Interviewer: The binder covers a mostly helical surface, plus a short loop, on an Hpt domain-containing protein from Desulfovibrionaceae.

The target sequence: MTSAPILDTAFGLRCVAGNEMLYRKLLAKFMTQQGNVVAAVQQALNEGDAGQAHALIHTLKGVSASLGLIRLSETARDMDARFKAGGDMTPLLPRLAEHLNETLQRVAVFLRPEA

The starting nanobody, numbered sequentially rather than by an antibody scheme: QVQLVESGGGLVQAGGSLRLSCAVSGRTLSELVMGWFRQAPGKEREFVAGIDGSGGTAYVADSAKGRFTISRDNAKNSVYLQMDSLKPEDTALYYCAAVVIDDDDVDLGGNPYSYWGQGTQVTVSS

How are its variants judged?

Designer: Structures and binding effects are all computed, not measured. Each variant is built on and compared with the reference, the best design so far.

Interviewer: What about binder glycine 50 to leucine, with glycine 110 to methionine?

Designer: Gly50, in CDR2, grazes target Ala17, while Gly110, in CDR3, hydrogen-bonds backbone to backbone with target Val63. The variant is predicted to bind far worse. No reliable pose emerges, so crowding at either site is only a guess.

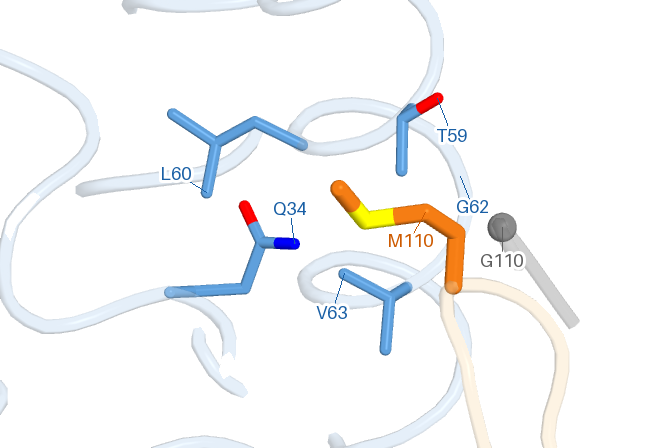
Glycine 110 to methionine, overlaid on the reference pose near target Thr59 and Val63, with the old residue gray, the new orange and the target blue. These views use one predicted model apiece and draw its polar contacts as dashes; some don't hold up in repeat predictions, and the text doesn't count them.

Interviewer: Tyrosine 59 to tryptophan, with tyrosine 113 to phenylalanine?

Designer: Tyr59 hydrogen-bonds to target Arg14, and Tyr113 to the backbone of target Cys15. The predicted effect is strongly negative, and the binder's placement is uncertain. Both hydroxyls disappear, but either substitution could be responsible.

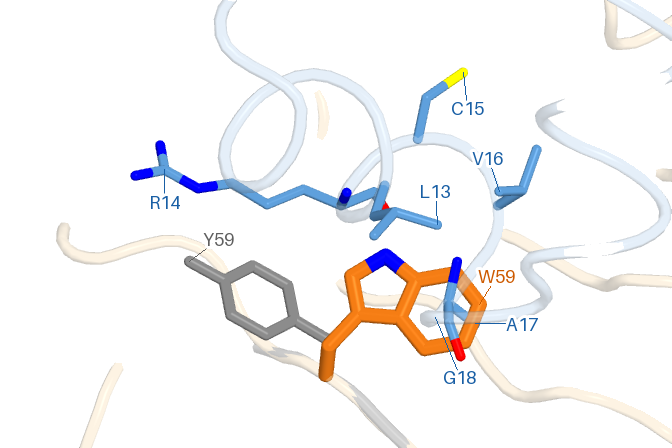
Tyrosine 59 to tryptophan, overlaid on the reference pose near target Arg14 and Ala17.

Interviewer: And glycine 50 to asparagine alone?

Designer: From that glancing contact with target Ala17, the change is expected to enhance affinity, and it becomes the reference. Asn50 rests against Ala17 and hydrogen-bonds to the target backbone at Arg14 and Cys15. Satisfying those polar groups probably outweighs binder Phe47 losing contact with Arg14.

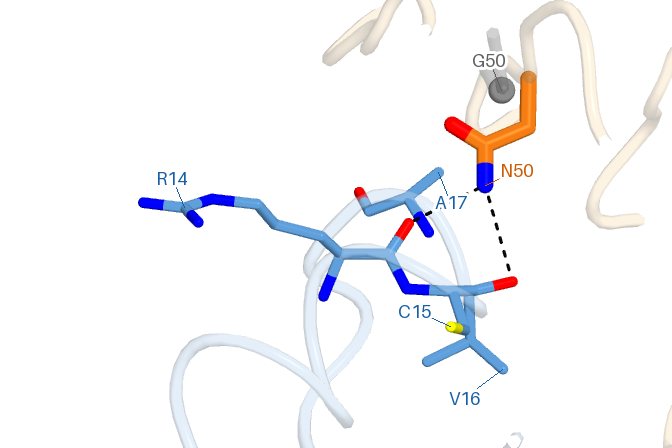
Glycine 50 to asparagine, with target Arg14, Cys15 and Ala17.

Interviewer: Valine 106 to tyrosine, with glycine 110 to proline?

Designer: Val106 lies against target Leu26 and Lys29, its backbone bonded to Gln33; Gly110 bonds to target Val63. The pair is predicted to stabilize the complex and is carried forward. Tyr106 adds a backbone bond to Lys29, while Pro110 keeps the Val63 bond and meets target His58 and Thr59. Proline may also stiffen the loop, though the credit cannot be divided.

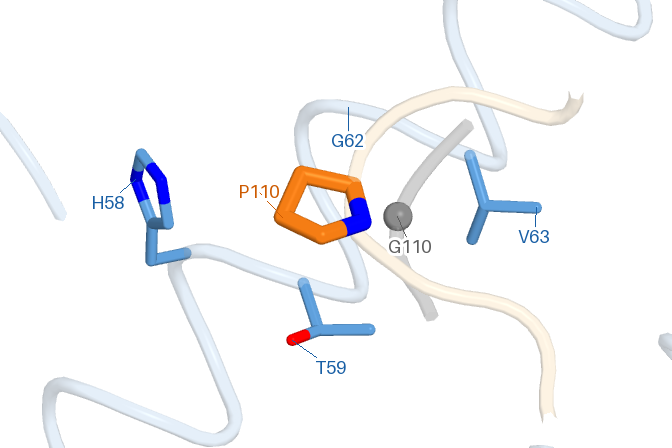
Glycine 110 to proline, with target His58, Thr59 and Val63.

Interviewer: Tyrosine 59 to phenylalanine, with tyrosine 106 to arginine?

Designer: Tyr59 now leans on target Arg14 and Ala17, and Tyr106 engages target Lys29 and Gln33. Predicted affinity is essentially unchanged, so the reference stays. Phe59 keeps both contacts, suggesting the hydroxyl is dispensable. Arg106 retains only the backbone bond to Lys29, while binder Asp107 settles against Gln33.

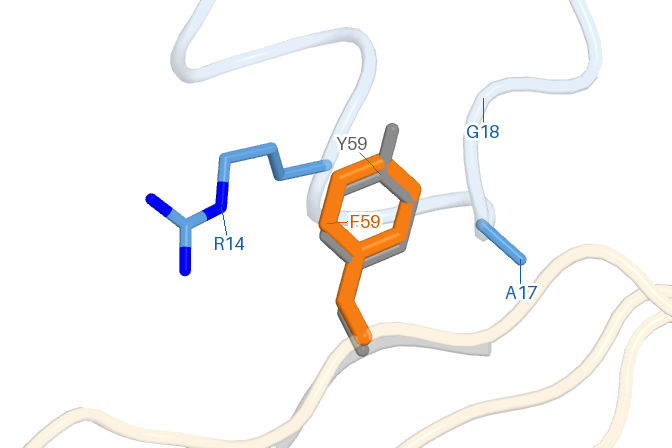
Tyrosine 59 to phenylalanine, with target Arg14 and Ala17.

Interviewer: Valine 33 to methionine, with aspartate 52 to asparagine?

Designer: Val33, in CDR1, touches target Val16 and Leu22; Asp52 hydrogen-bonds to target Asn19. This is expected to reduce affinity sharply. Met33 additionally reaches target Ala17, but Asn52 loses the hydrogen bond and binder Val99 leaves Leu22. Asn19 may prefer a charged acceptor, or methionine may wedge the surfaces apart.

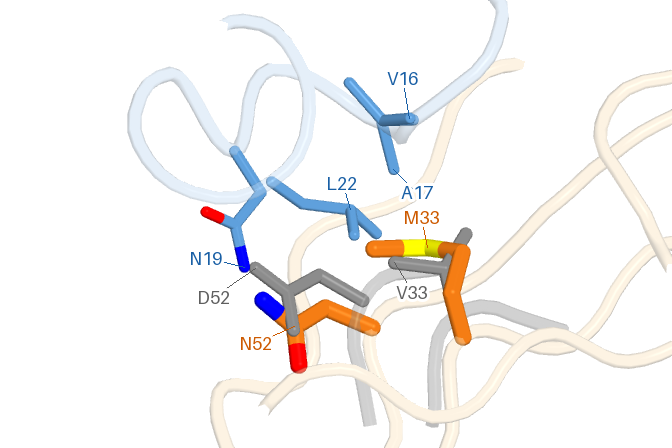
Valine 33 to methionine and aspartate 52 to asparagine, with target Val16, Asn19 and Leu22.

Interviewer: Aspartate 52 to asparagine, threonine 57 to leucine, tyrosine 106 to glutamate and glycine 109 to proline?

Designer: Asp52 holds target Asn19, and Tyr106 target Lys29 and Gln33. Thr57 skims target Ala17, and Gly109 target Thr59 and Val63. The complex is predicted to be greatly destabilized. The Asn19 bond vanishes again, Glu106 keeps only its backbone bond to Gln33, and CDR3 rearranges around Lys29, perhaps because proline restricts the turn.

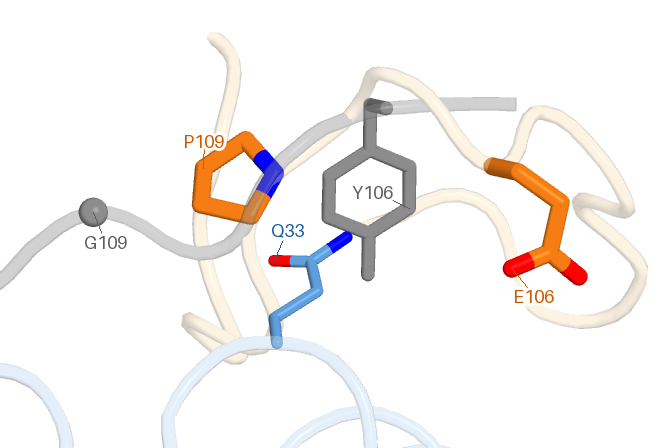
Tyrosine 106 to glutamate and glycine 109 to proline near target Gln33, with the old binder overlaid on the new pose.

Interviewer: What does tyrosine 113 to tryptophan do?

Designer: Tyr113 sits against target Cys15 and bonds to its backbone. The variant is predicted to bind worse. Trp113 hardly reaches Cys15, and framework Glu44 loses its salt bridge to target Lys61. The larger ring probably cannot place a donor where the hydroxyl sits.

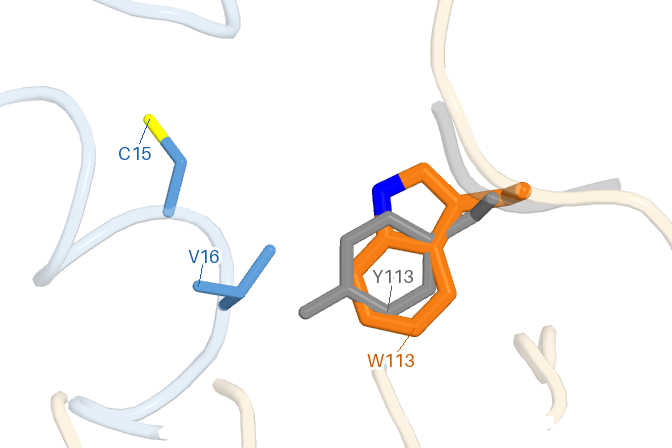
Tyrosine 113 to tryptophan, with target Cys15 and Val16.

Interviewer: Tyrosine 59 to glutamate, with proline 112 to serine?

Designer: Tyr59 covers target Arg14 and Ala17; Pro112 rests on target Ser66. The predicted effect is strongly negative. Glu59 keeps its contacts without forming a salt bridge, and Ser112 hydrogen-bonds to Ser66 and touches target Leu67. Burying polar groups or loosening the loop may cost more than that bond returns.

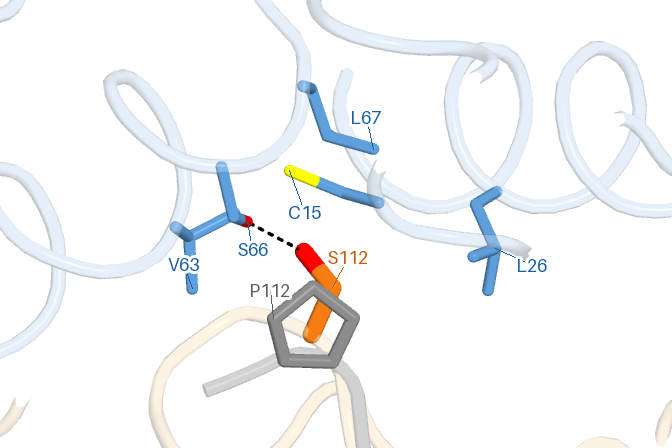
Proline 112 to serine, with target Ser66 and Leu67.

Interviewer: Isoleucine 101 to serine, with leucine 108 to glutamine?

Designer: Ile101 brushes the target around Leu22. Leu108 nestles among target Lys29, Phe30 and Val63, its backbone bonded to Gln33. Affinity is expected to fall. Gln108 keeps those neighbours, but an amide probably suits this oily patch poorly. Ser101 also sheds hydrophobic surface, and binder Asp104 loses its backbone bond to Lys29.

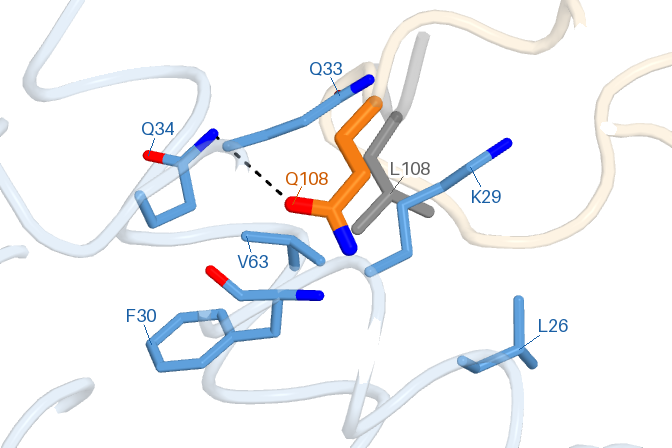
Leucine 108 to glutamine, with target Lys29, Phe30, Gln33 and Val63.

Interviewer: Proline 112 to phenylalanine on its own?

Designer: Replacing the ring against target Ser66 is predicted to destabilize the complex severely. Phe112 reaches more of the target, including Cys15, Val16, Leu26 and Leu67, yet binder Glu44 loses target Lys61 and binder Pro110 leaves target Thr59. The site seems to need proline's compact, rigid shape.

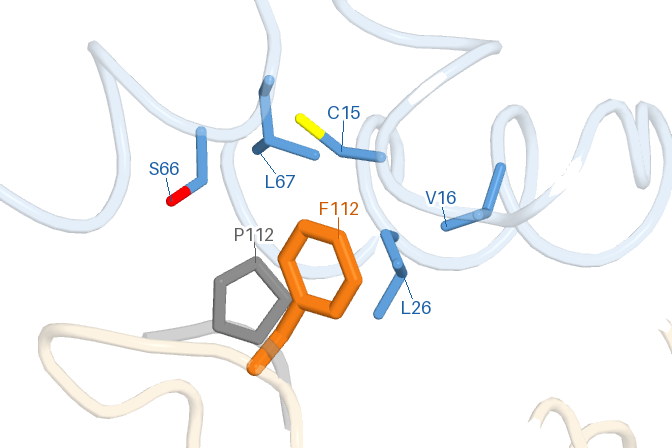
Proline 112 to phenylalanine, with target Cys15, Leu26, Ser66 and Leu67.

Interviewer: Serine 54 to histidine, aspartate 102 to glutamate, glycine 109 to arginine and proline 110 to leucine?

Designer: The first three lie loosely by target Asn19, Lys25 and Thr59, respectively; Pro110 engages target His58, Thr59 and Val63. The predicted effect is negative. Glu102 gains a salt bridge to Lys25 and Arg109 meets Thr59, but His54 and Leu110 make no lasting contact. Losing the Val63 backbone bond may be the main cost.

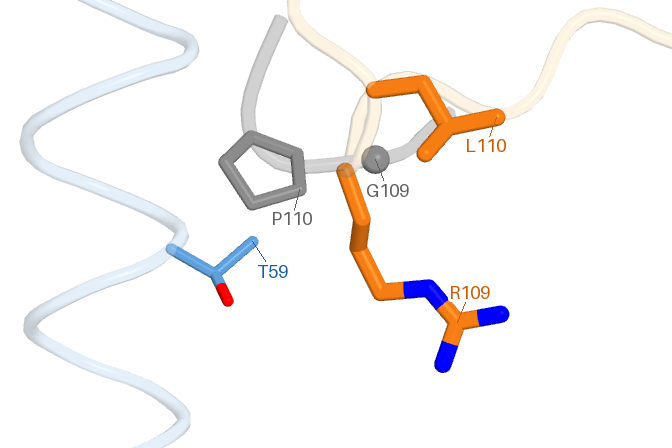
Proline 110 to leucine and glycine 109 to arginine near target Thr59, with the old binder overlaid on the new pose.

Interviewer: Aspartate 102 to tyrosine, aspartate 107 to isoleucine, leucine 108 to tryptophan and proline 112 to methionine?

Designer: The aspartates skim target Lys25 and Gln33, Leu108 sits by target Phe30, and Pro112 by target Ser66. This variant is predicted to bind much worse, with no dependable pose. The combined bulk may be too much for CDR3.

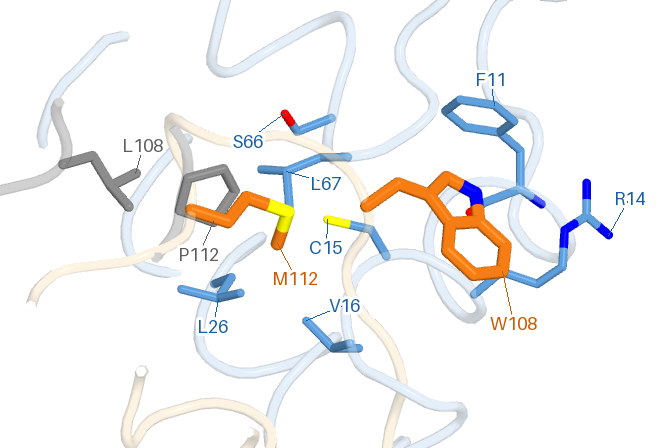
Leucine 108 to tryptophan and proline 112 to methionine, overlaid on the reference pose near target Leu26, Ser66 and Leu67.

Interviewer: Threonine 57 to asparagine, tyrosine 59 to isoleucine, tyrosine 106 to valine and asparagine 111 to serine?

Designer: Thr57 grazes target Ala17, Tyr59 covers it and Arg14, Tyr106 engages target Lys29 and Gln33, and Asn111 has no steady partner. The set is expected to enhance affinity and becomes the reference. Asn57 hydrogen-bonds to the Ala17 backbone, a plausible contributor. Ile59 preserves its contacts and Val106 the backbone bond to Lys29, so neither seems to need a ring. Ser111 remains unengaged.

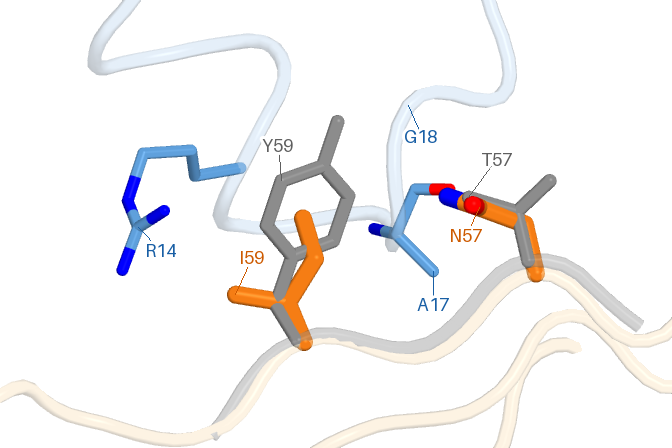
Tyrosine 59 to isoleucine and threonine 57 to asparagine, with target Arg14 and Ala17.

Interviewer: Valine 33 to isoleucine, glycine 109 to aspartate, proline 110 to glycine and tyrosine 113 to glutamine?

Designer: Val33 touches target Val16 and Leu22, Gly109 and Pro110 adjoin target Thr59 and Val63, and Tyr113 bonds to target Cys15. The predicted effect is heavily negative. The pose is unresolved, so contacts offer no explanation, though several anchors change at once.

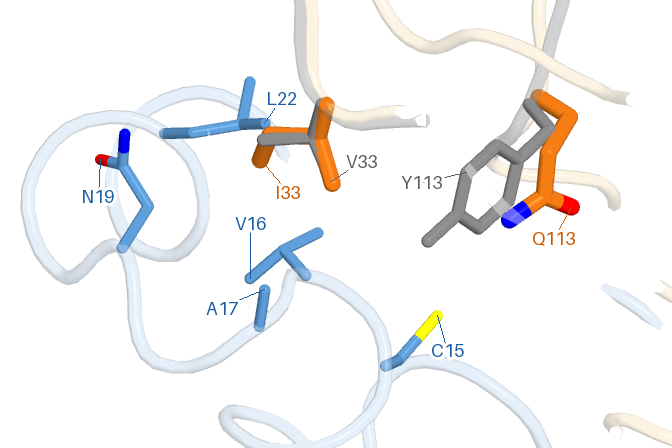
Valine 33 to isoleucine and tyrosine 113 to glutamine, overlaid on the reference pose near target Cys15, Val16 and Leu22.

Interviewer: Aspartate 102 to glycine, with leucine 108 to valine?

Designer: Asp102 here forms a salt bridge with target Lys25, and Leu108 contacts target Lys29, Phe30 and Val63. The predicted effect is neutral, leaving the reference in place. Val108 loses Phe30, while Gly102 bonds to Lys25 through its backbone. Binder Asp104 forms salt bridges with both lysines, which may compensate.

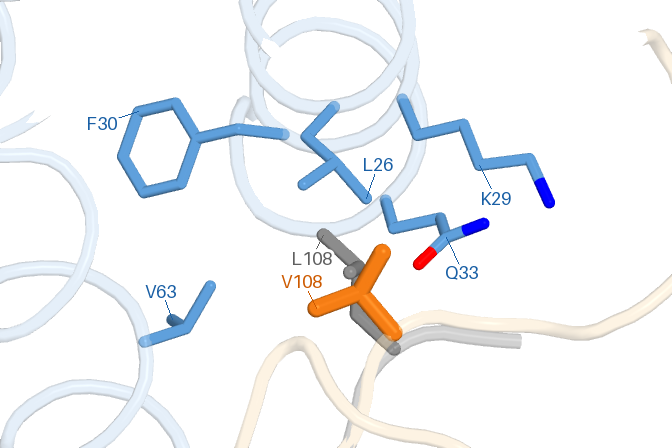
Leucine 108 to valine, with target Lys29, Phe30 and Val63.

Interviewer: Aspartate 52 to glycine, isoleucine 59 to leucine, isoleucine 101 to phenylalanine and valine 106 to isoleucine?

Designer: Asp52 bonds to target Asn19, Ile59 covers target Arg14 and Ala17, Ile101 brushes target Leu22, and Val106 bonds to target Lys29. A large drop in affinity is predicted. Phe101 presses on Leu22 and Ile106 keeps its bond, but Gly52 abandons Asn19, Leu59 leaves Ala17, and binder Tyr113 loosens from target Cys15. Together those losses probably dominate.

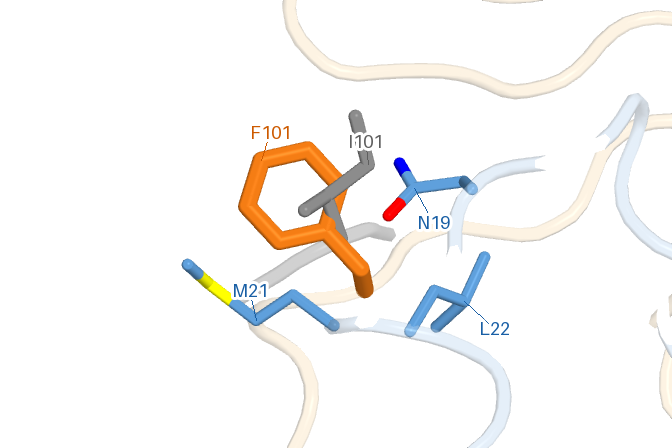
Isoleucine 101 to phenylalanine, with target Asn19, Met21 and Leu22.

Interviewer: Aspartate 52 to serine, asparagine 57 to aspartate, isoleucine 101 to leucine and aspartate 102 to lysine?

Designer: Asp52, Asn57 and Asp102 bond to target Asn19, Ala17 and Lys25, respectively, while Ile101 makes only light contact. The variant is predicted to bind worse. Leu101 meets Asn19, but those polar links disappear. Asp57 lacks a side-chain donor, and Lys102 likely repels Lys25.

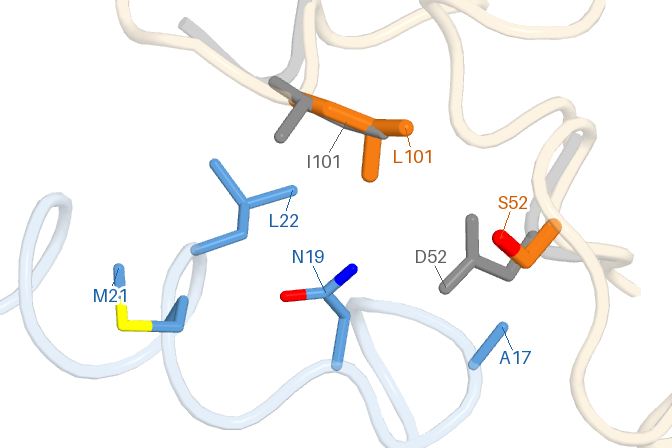
Isoleucine 101 to leucine and aspartate 52 to serine, with target Ala17, Asn19 and Leu22.

Interviewer: Which design comes out best?

Designer: The one that gains Asn50, Asn57, Ile59, Pro110 and Ser111, with position 106 back to valine. It is predicted to bind far better than the start, with a confidently modelled interface.

Its sequence: QVQLVESGGGLVQAGGSLRLSCAVSGRTLSELVMGWFRQAPGKEREFVANIDGSGGNAIVADSAKGRFTISRDNAKNSVYLQMDSLKPEDTALYYCAAVVIDDDDVDLGPSPYSYWGQGTQVTVSS

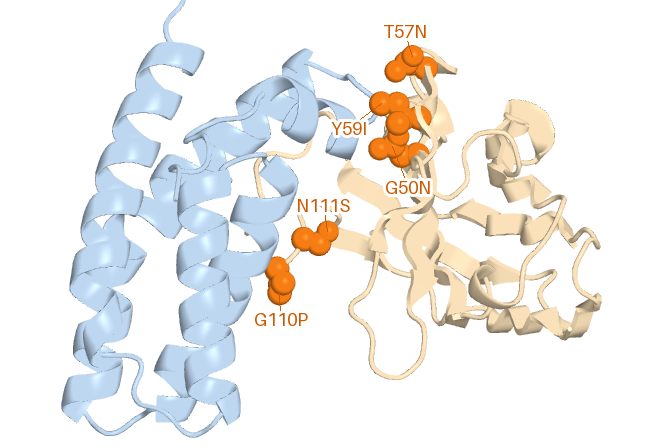
The final complex, target pale blue and binder pale orange, with side chains that differ from the start as orange spheres.

Interviewer: So what does this target want from a binder?

Designer: The predictions favor hydrogen bonds to the target backbone from Arg14 to Ala17, supplied by binder Asn50, Asn57 and Tyr113, plus Asp52 facing target Asn19. They favor modest hydrophobic side chains at binder 33 and 108, a nonpolar face at 59, and prolines at 110 and 112 against the target helix bearing Val63 and Ser66. Binder acids complement target Lys25 and Lys61, while position 106 tolerates variety, probably because it bonds through its backbone.

They disfavor phenylalanine at 112 and tryptophan at 113. Less certainly, since other substitutions accompany them, they argue against replacing Asp52 or Gly109, or putting polar side chains at 108 and 112.